# Reshaping a minibinder for a Sulfitobacter DMP19 family protein

The target is a DMP19 family protein from an unclassified Sulfitobacter, and the sequence used may be just one domain of it.

Target sequence: MPRAIDMLGLPRQGGKPRLAPDYFDRLLTDTDPVDAVAALSAFWQPRIDSRAARFGLSVAEYNVHLILIYTGEIADGGHAQYFVNRGVAYVDDTIAALNAVGLETLGDVLAQAQSILAVAGREFADCDAAADEKLPEVDVVLLRYCRAHKDTLLLPERGLLQG

The binder is a 74-residue miniprotein built from two helices.

Starting design: SIEELIEDLRVLLRQAVRSVFYVDGKIYNVELEAKRRGEPPDAAELKVLEDIYDMLWDIRDEINDTIEKLEEML

The site combines a helical face of the target, including Asp35, Ala39, Phe43 and Pro46, with a loop running through Leu10, Arg12, Pro17, Arg18 and Leu19. The binder's first helix lies along the helical face, and its second meets the loop.

All structures and binding effects here are computed, not measured, and may be mistaken. Each step makes the binder replacements named in its heading and is compared with the reference, the best design up to that point.

## Step 1: asparagine in place of Asp24

Computed binding is essentially unchanged. Asp24, on the first helix, rests against target Leu19 and Phe43. Asparagine, similar in shape but uncharged, keeps only Phe43 as the pose shifts. The charge seems to matter little in this setting, and the starting design remains the reference.

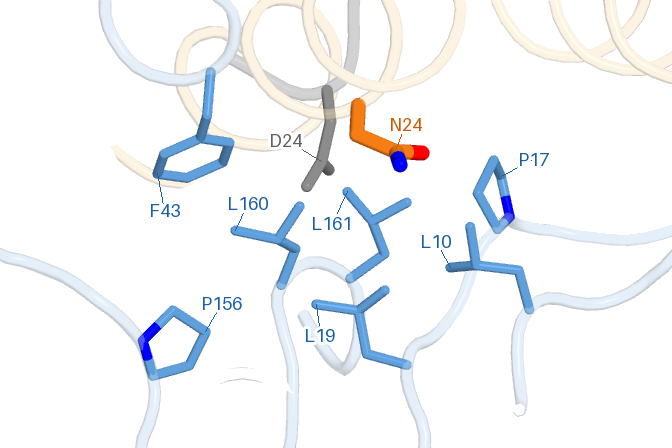
Asparagine in place of Asp24 near target Leu19 and Phe43, with the old side chain gray, the new one orange and target residues blue. Here and below, any dashes link polar atoms that lie close in one sampled model; the discussion ignores those that don't recur across predictions.

## Step 2: lysine in place of Tyr22, histidine in place of Asp24, tryptophan in place of Glu50

The calculation strongly disfavors this set and finds no reliable pose. Tyr22 had lain against target Gln45 and Pro46 and hydrogen-bonded to Asp49, while binder Glu50 had paired with target Arg18. Both are removed along with Asp24, so no single cause can be identified.

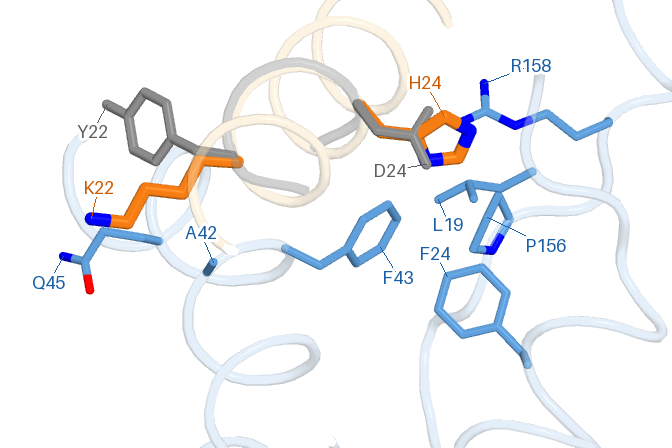
Histidine in place of Asp24 and lysine in place of Tyr22, overlaid on the earlier pose near target Leu19, Phe43 and Gln45.

## Step 3: arginine in place of Tyr28, tyrosine in place of Asn29, phenylalanine in place of Trp57

This variant scores far below the reference, with its placement uncertain. Tyr28 had covered target Phe43, Leu155 and Pro156, Asn29 had touched target Arg47, and Trp57 had met target Leu10 and Pro17. A charge beside that first nonpolar patch may be costly, but the replacements cannot be separated.

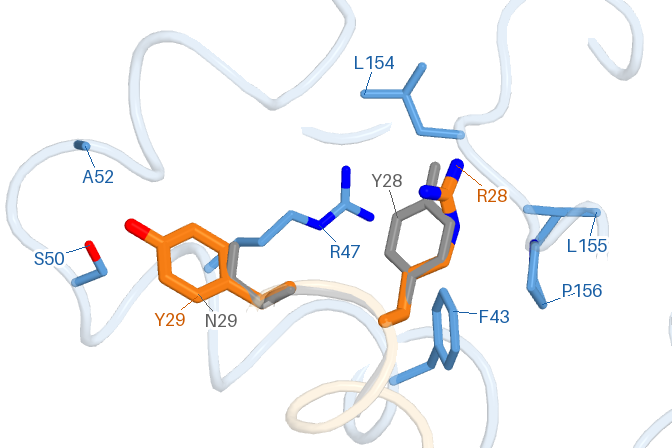
Arginine in place of Tyr28 and tyrosine in place of Asn29, overlaid on the earlier pose near target Phe43, Arg47 and Pro156.

## Step 4: valine in place of Phe21

The modelled interaction gets stronger. Phe21, midway along the first helix, contacts target Leu19, Tyr23 and Ala39. Valine keeps Leu19 and Tyr23 and exchanges Ala39 for Ala42 and Phe43. The pose shifts, and binder Glu31 gains a salt bridge to target Arg18. A compact nonpolar side chain probably lets the helix settle better here. This design becomes the reference.

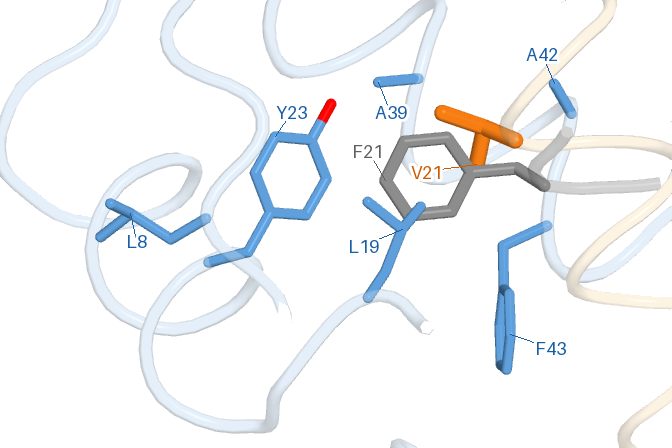
Valine in place of Phe21, among target Leu19, Tyr23, Ala39, Ala42 and Phe43.

## Step 5: tryptophan in place of Tyr22, arginine in place of Lys26

Computed binding goes down sharply. Tryptophan keeps target Gln45 and Pro46 and adds Ala42, but loses the hydrogen bond that tyrosine's hydroxyl makes to target Asp49. Arginine touches target Pro46 just as lysine does. The lost bond may contribute, though neither replacement is tested alone.

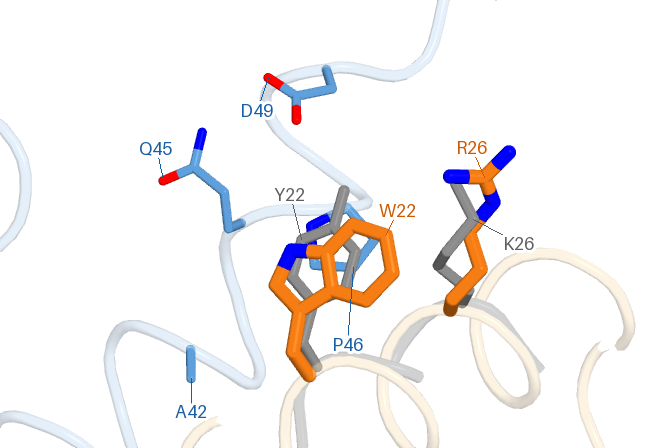
Tryptophan in place of Tyr22 and arginine in place of Lys26, beside target Gln45, Pro46 and Asp49.

## Step 6: arginine in place of Tyr53

This replacement is expected to hurt badly, and no dependable pose emerges. Tyr53, on the second helix, lies against target Lys16 and Pro17 and hydrogen-bonds to the Pro17 backbone. Arginine gives up the ring and brings positive charge to a loop already rich in it, a likely mismatch.

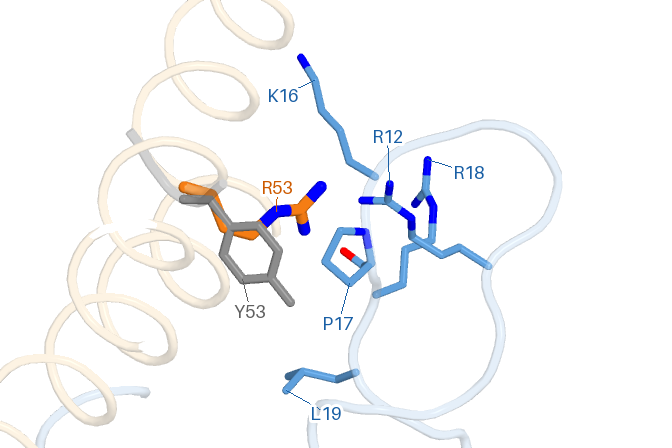
Arginine in place of Tyr53, near target Arg12, Lys16, Pro17 and Arg18.

## Step 7: histidine in place of Tyr53, isoleucine in place of Asn64

The pair scores far below the reference. Histidine keeps the contact and hydrogen bond with target Pro17 but loses Lys16. Isoleucine reaches target Ala4, where Asn64 had no steady partner. The pose shifts, separating binder Val21 from target Leu19. Keeping that hydrogen bond is apparently not enough.

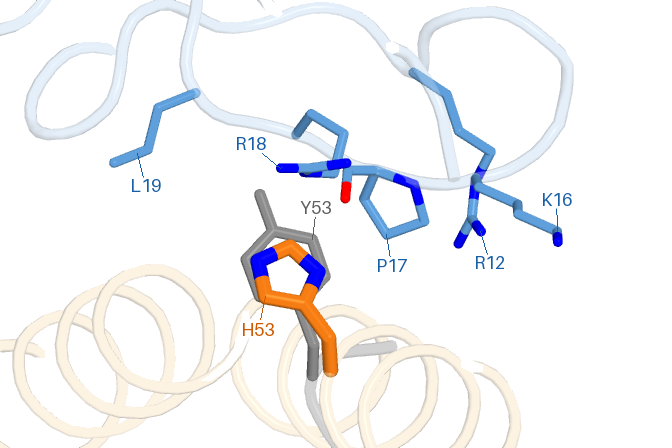
Histidine in place of Tyr53, beside target Lys16 and Pro17.

## Step 8: lysine in place of Arg18, phenylalanine in place of Ile27, phenylalanine in place of Leu32

The modelled interaction gets much weaker. Lysine retains target Ala38, and Phe27 retains target Arg18. Phe32 has no steady partner, but leucine only grazed target Leu160. Elsewhere, binder Val17 and Val20 lose target Ile5 and Met7, respectively. The contacts at the replaced positions do not explain so large a drop.

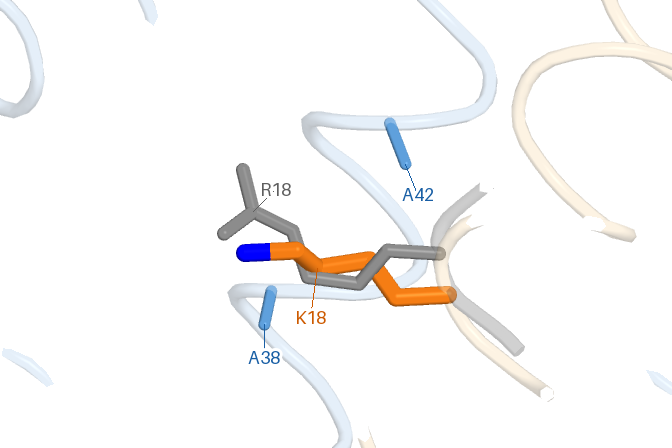
Lysine in place of binder Arg18, near target Ala38 and Ala42.

## Step 9: asparagine in place of Asp24

This time computed binding falls steeply. In the Val21 reference, Asp24 forms a salt bridge with target Arg18, which it lacked at the start. Neutral asparagine touches only target Leu19, and the pose shifts. The same replacement probably costs more now because the charge has a partner.

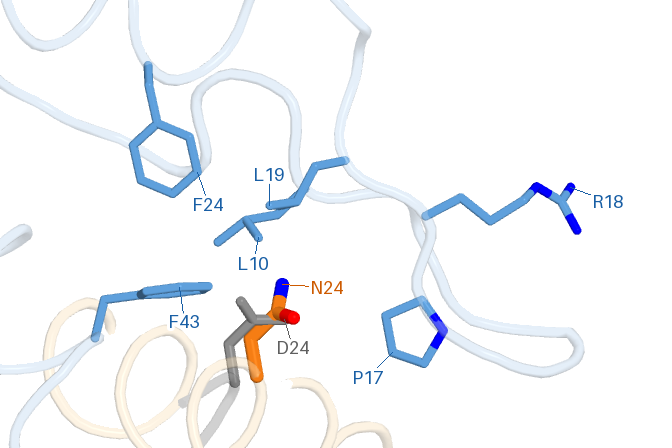
Asparagine in place of Asp24, near target Arg18 and Leu19.

## Step 10: alanine in place of Leu5, leucine in place of Arg18, tryptophan in place of Tyr53

The calculation favors this combination. Binder position 5 has no steady target contact before or after. Leucine at binder position 18 keeps target Ala38 and adds Ile5 and Ala39, a nonpolar patch that suits it chemically. Tryptophan gives up target Lys16 and the backbone hydrogen bond but spreads across Pro17, Arg18 and Leu19.

Binder Asp24 meanwhile trades its salt bridge for a hydrogen bond to the target Leu19 backbone. Broader packing plausibly explains the gain, though the credit cannot be divided. All three replacements enter the reference.

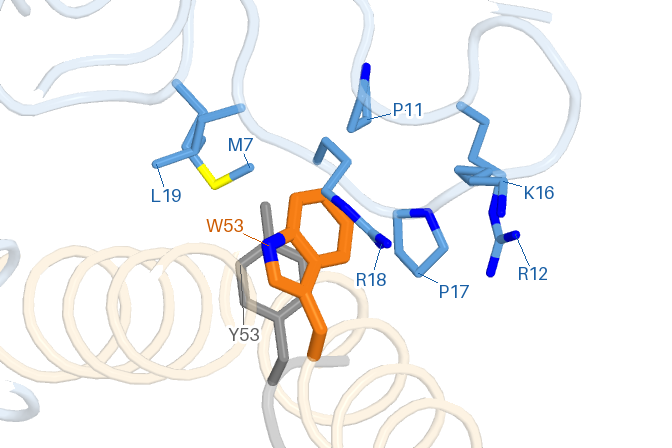
Tryptophan in place of Tyr53, alongside target Pro17, Arg18 and Leu19.

## Step 11: tyrosine in place of Arg60

Tyrosine is strongly disfavored by the calculation. Arg60, on the second helix, only brushes target Asp6. The ring meets target Ile5 instead, while binder Arg14 loses Ile5 and binder Val21 loses target Leu19 and Tyr23. A new contact at the edge seems to come at the expense of central packing.

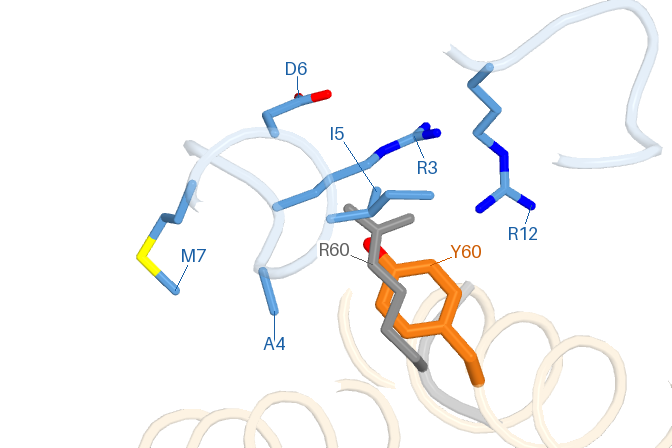
Tyrosine in place of Arg60, near target Ile5 and Asp6.

## Step 12: valine in place of Trp53

Computed binding goes down. Where tryptophan spans target Pro17, Arg18 and Leu19, valine scarcely reaches Pro17. Binder Asp24 also loses its hydrogen bond to the target Leu19 backbone. Being nonpolar appears insufficient here: the loop seems to call for a broad ring.

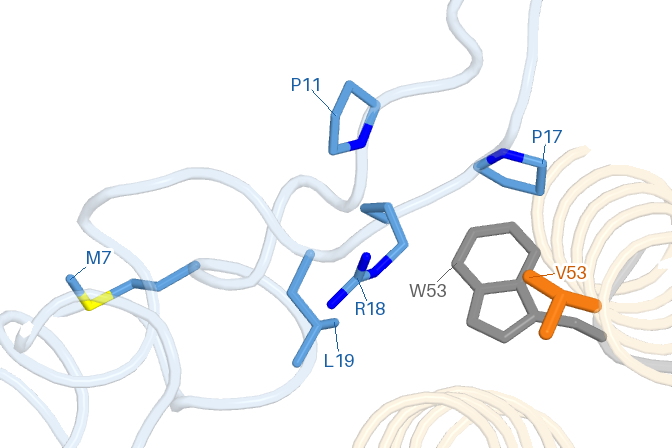
Valine in place of Trp53, near target Pro17, Arg18 and Leu19.

## Step 13: alanine in place of Val21, glutamate in place of Lys26

Together these are expected to hurt considerably. Valine sits among target Leu19, Tyr23, Ala39, Ala42 and Phe43, whereas alanine only skims the last three. Glutamate keeps target Pro46 but reverses the charge. An underfilled pocket is a plausible cause, although the charge may also matter.

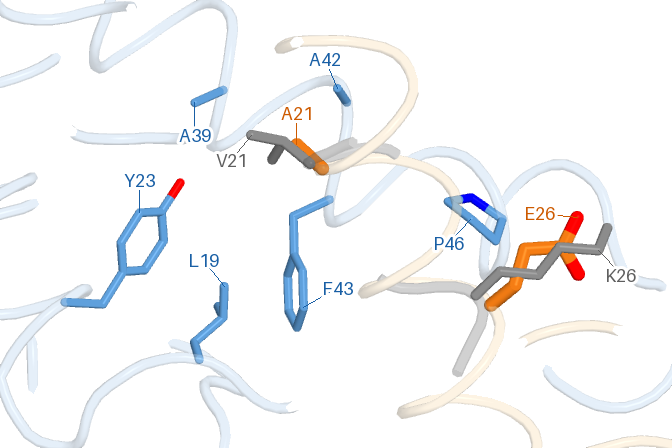
Alanine in place of Val21 and glutamate in place of Lys26, near target Ala39, Phe43 and Pro46.

## Step 14: asparagine in place of Tyr28, threonine in place of Asn29

This variant scores above the reference. Asn28 keeps target Phe43 but lets go of Leu154, Leu155 and Pro156. Thr29 keeps target Arg47, hydrogen-bonds to its backbone and adds Pro46. Binder Glu33 also gains a hydrogen bond to target Ser50. A closer fit along this stretch may outweigh the lost ring. Both replacements are carried forward.

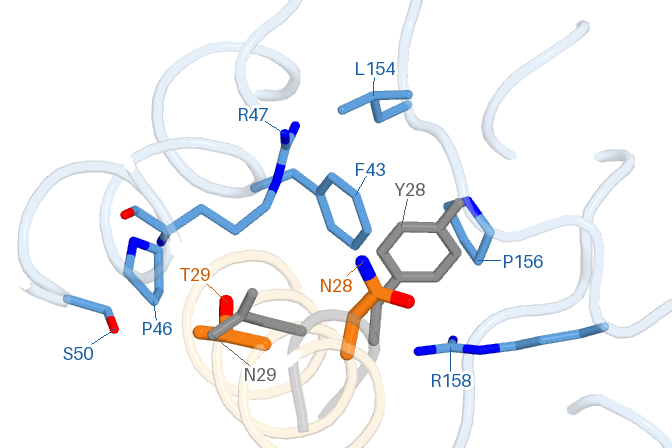
Asparagine in place of Tyr28 and threonine in place of Asn29, beside target Phe43, Pro46 and Arg47.

## Step 15: tyrosine in place of Asp24, threonine in place of Arg60

The modelled interaction weakens. Asp24 now has a salt bridge to target Arg158 as well as its bond to the Leu19 backbone. Tyrosine exchanges these for packing that includes target Phe24, Phe43 and Pro156, and the pose shifts. Threonine loses Arg60's contact with target Leu10 and its bond to the target Asp6 backbone. The added packing seems not to repay these losses.

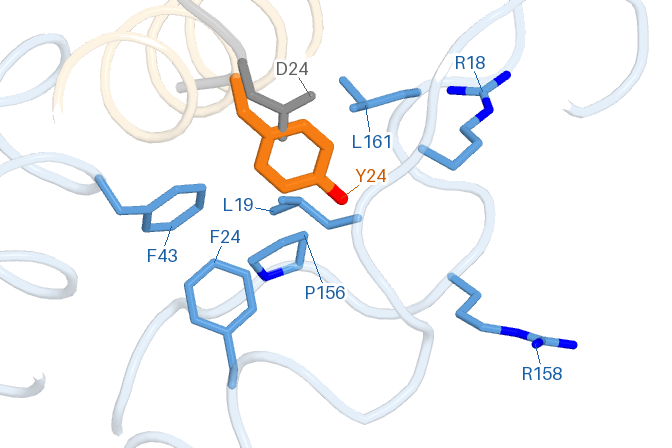
Tyrosine in place of Asp24, among target Leu19, Phe24, Phe43, Pro156 and Arg158.

## Step 16: methionine in place of Leu18, arginine in place of Tyr22, methionine in place of Leu46

Computed binding drops a long way. Met18 keeps target Ala38 and Ala39 and adds Ile5, while binder position 46 remains at the fringe of target Arg18. The clearest change is at position 22: tyrosine rests on target Gln45 and Pro46, but arginine only grazes Ala42 and Pro46. The missing ring is a likely, though unisolated, cause.

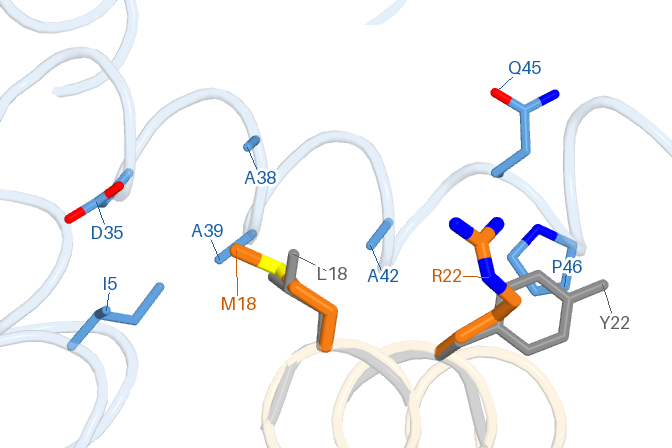
Methionine in place of Leu18 and arginine in place of Tyr22, near target Ala38, Ala39, Gln45 and Pro46.

## Step 17: isoleucine in place of Val20, phenylalanine in place of Arg60

The calculation heavily disfavors this pair. Both original side chains contact target Leu10, and neither replacement does. Isoleucine just brushes target Leu8 and Leu19, while phenylalanine meets target Ala4, Ile5 and Leu8 without arginine's hydrogen bond. Binder Trp57 loses Leu10 too, suggesting that the packing around this residue comes apart.

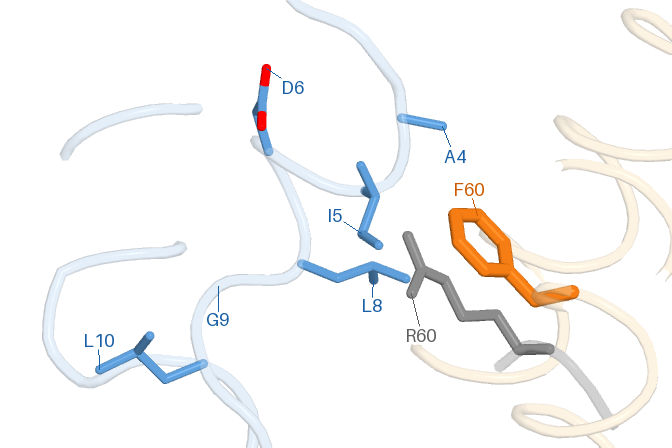
Phenylalanine in place of Arg60, near target Ala4, Ile5, Leu8 and Leu10.

## Step 18: methionine in place of Leu13, proline in place of Val21

These replacements score far below the reference. Methionine loses leucine's contact with target Asp6. Proline retains only target Ala39 from valine's pocket and, lacking a backbone amide hydrogen, may distort the helix. Binder Asp24 also loses its bond to the target Leu19 backbone.

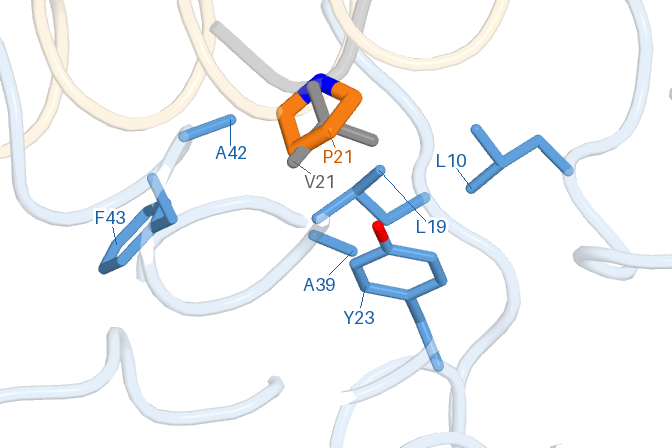
Proline in place of Val21, near target Leu19, Tyr23, Ala39 and Phe43.

## The resulting design

The best design comes from step 14, carrying Ala5, Leu18, Val21, Asn28, Thr29 and Trp53. It scores far above the start, and its interface is predicted with confidence.

Final design: SIEEAIEDLRVLLRQAVLSVVYVDGKINTVELEAKRRGEPPDAAELKVLEDIWDMLWDIRDEINDTIEKLEEML

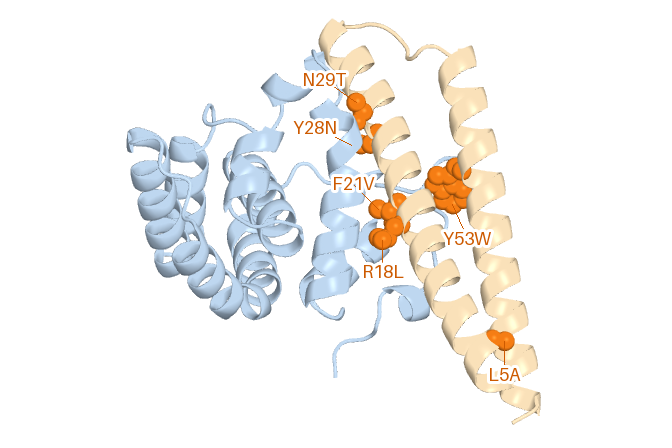
The final complex, with the target pale blue, the binder pale orange and side chains that differ from the start shown as orange spheres.

## What this target wants from a binder

The predictions favor a compact nonpolar side chain at binder position 21, where valine fits among target Leu19, Tyr23, Ala39, Ala42 and Phe43. They also favor a broad aromatic at position 53, with tryptophan covering target Pro17 to Leu19. Aspartate at position 24 is preferred once it can reach a target arginine. Single replacements support each of these choices.

Other preferences rest on combined replacements and are less certain: leucine at binder position 18 against target Ala38 and Ala39, tyrosine at 22 against target Gln45 and Pro46, and asparagine and threonine at 28 and 29 beside target Phe43 and Arg47. In the final model, binder Val20, Trp57 and Arg60 gather around target Leu10, while binder Glu31, Glu50 and Asp54 pair with the target loop's arginines.

The calculations argue against arginine or valine at binder position 53 and an aromatic ring at 60, and, less directly, against alanine or proline at 21. Extra contacts alone do not ensure better predicted binding, particularly when they displace central packing or a well-placed polar bond.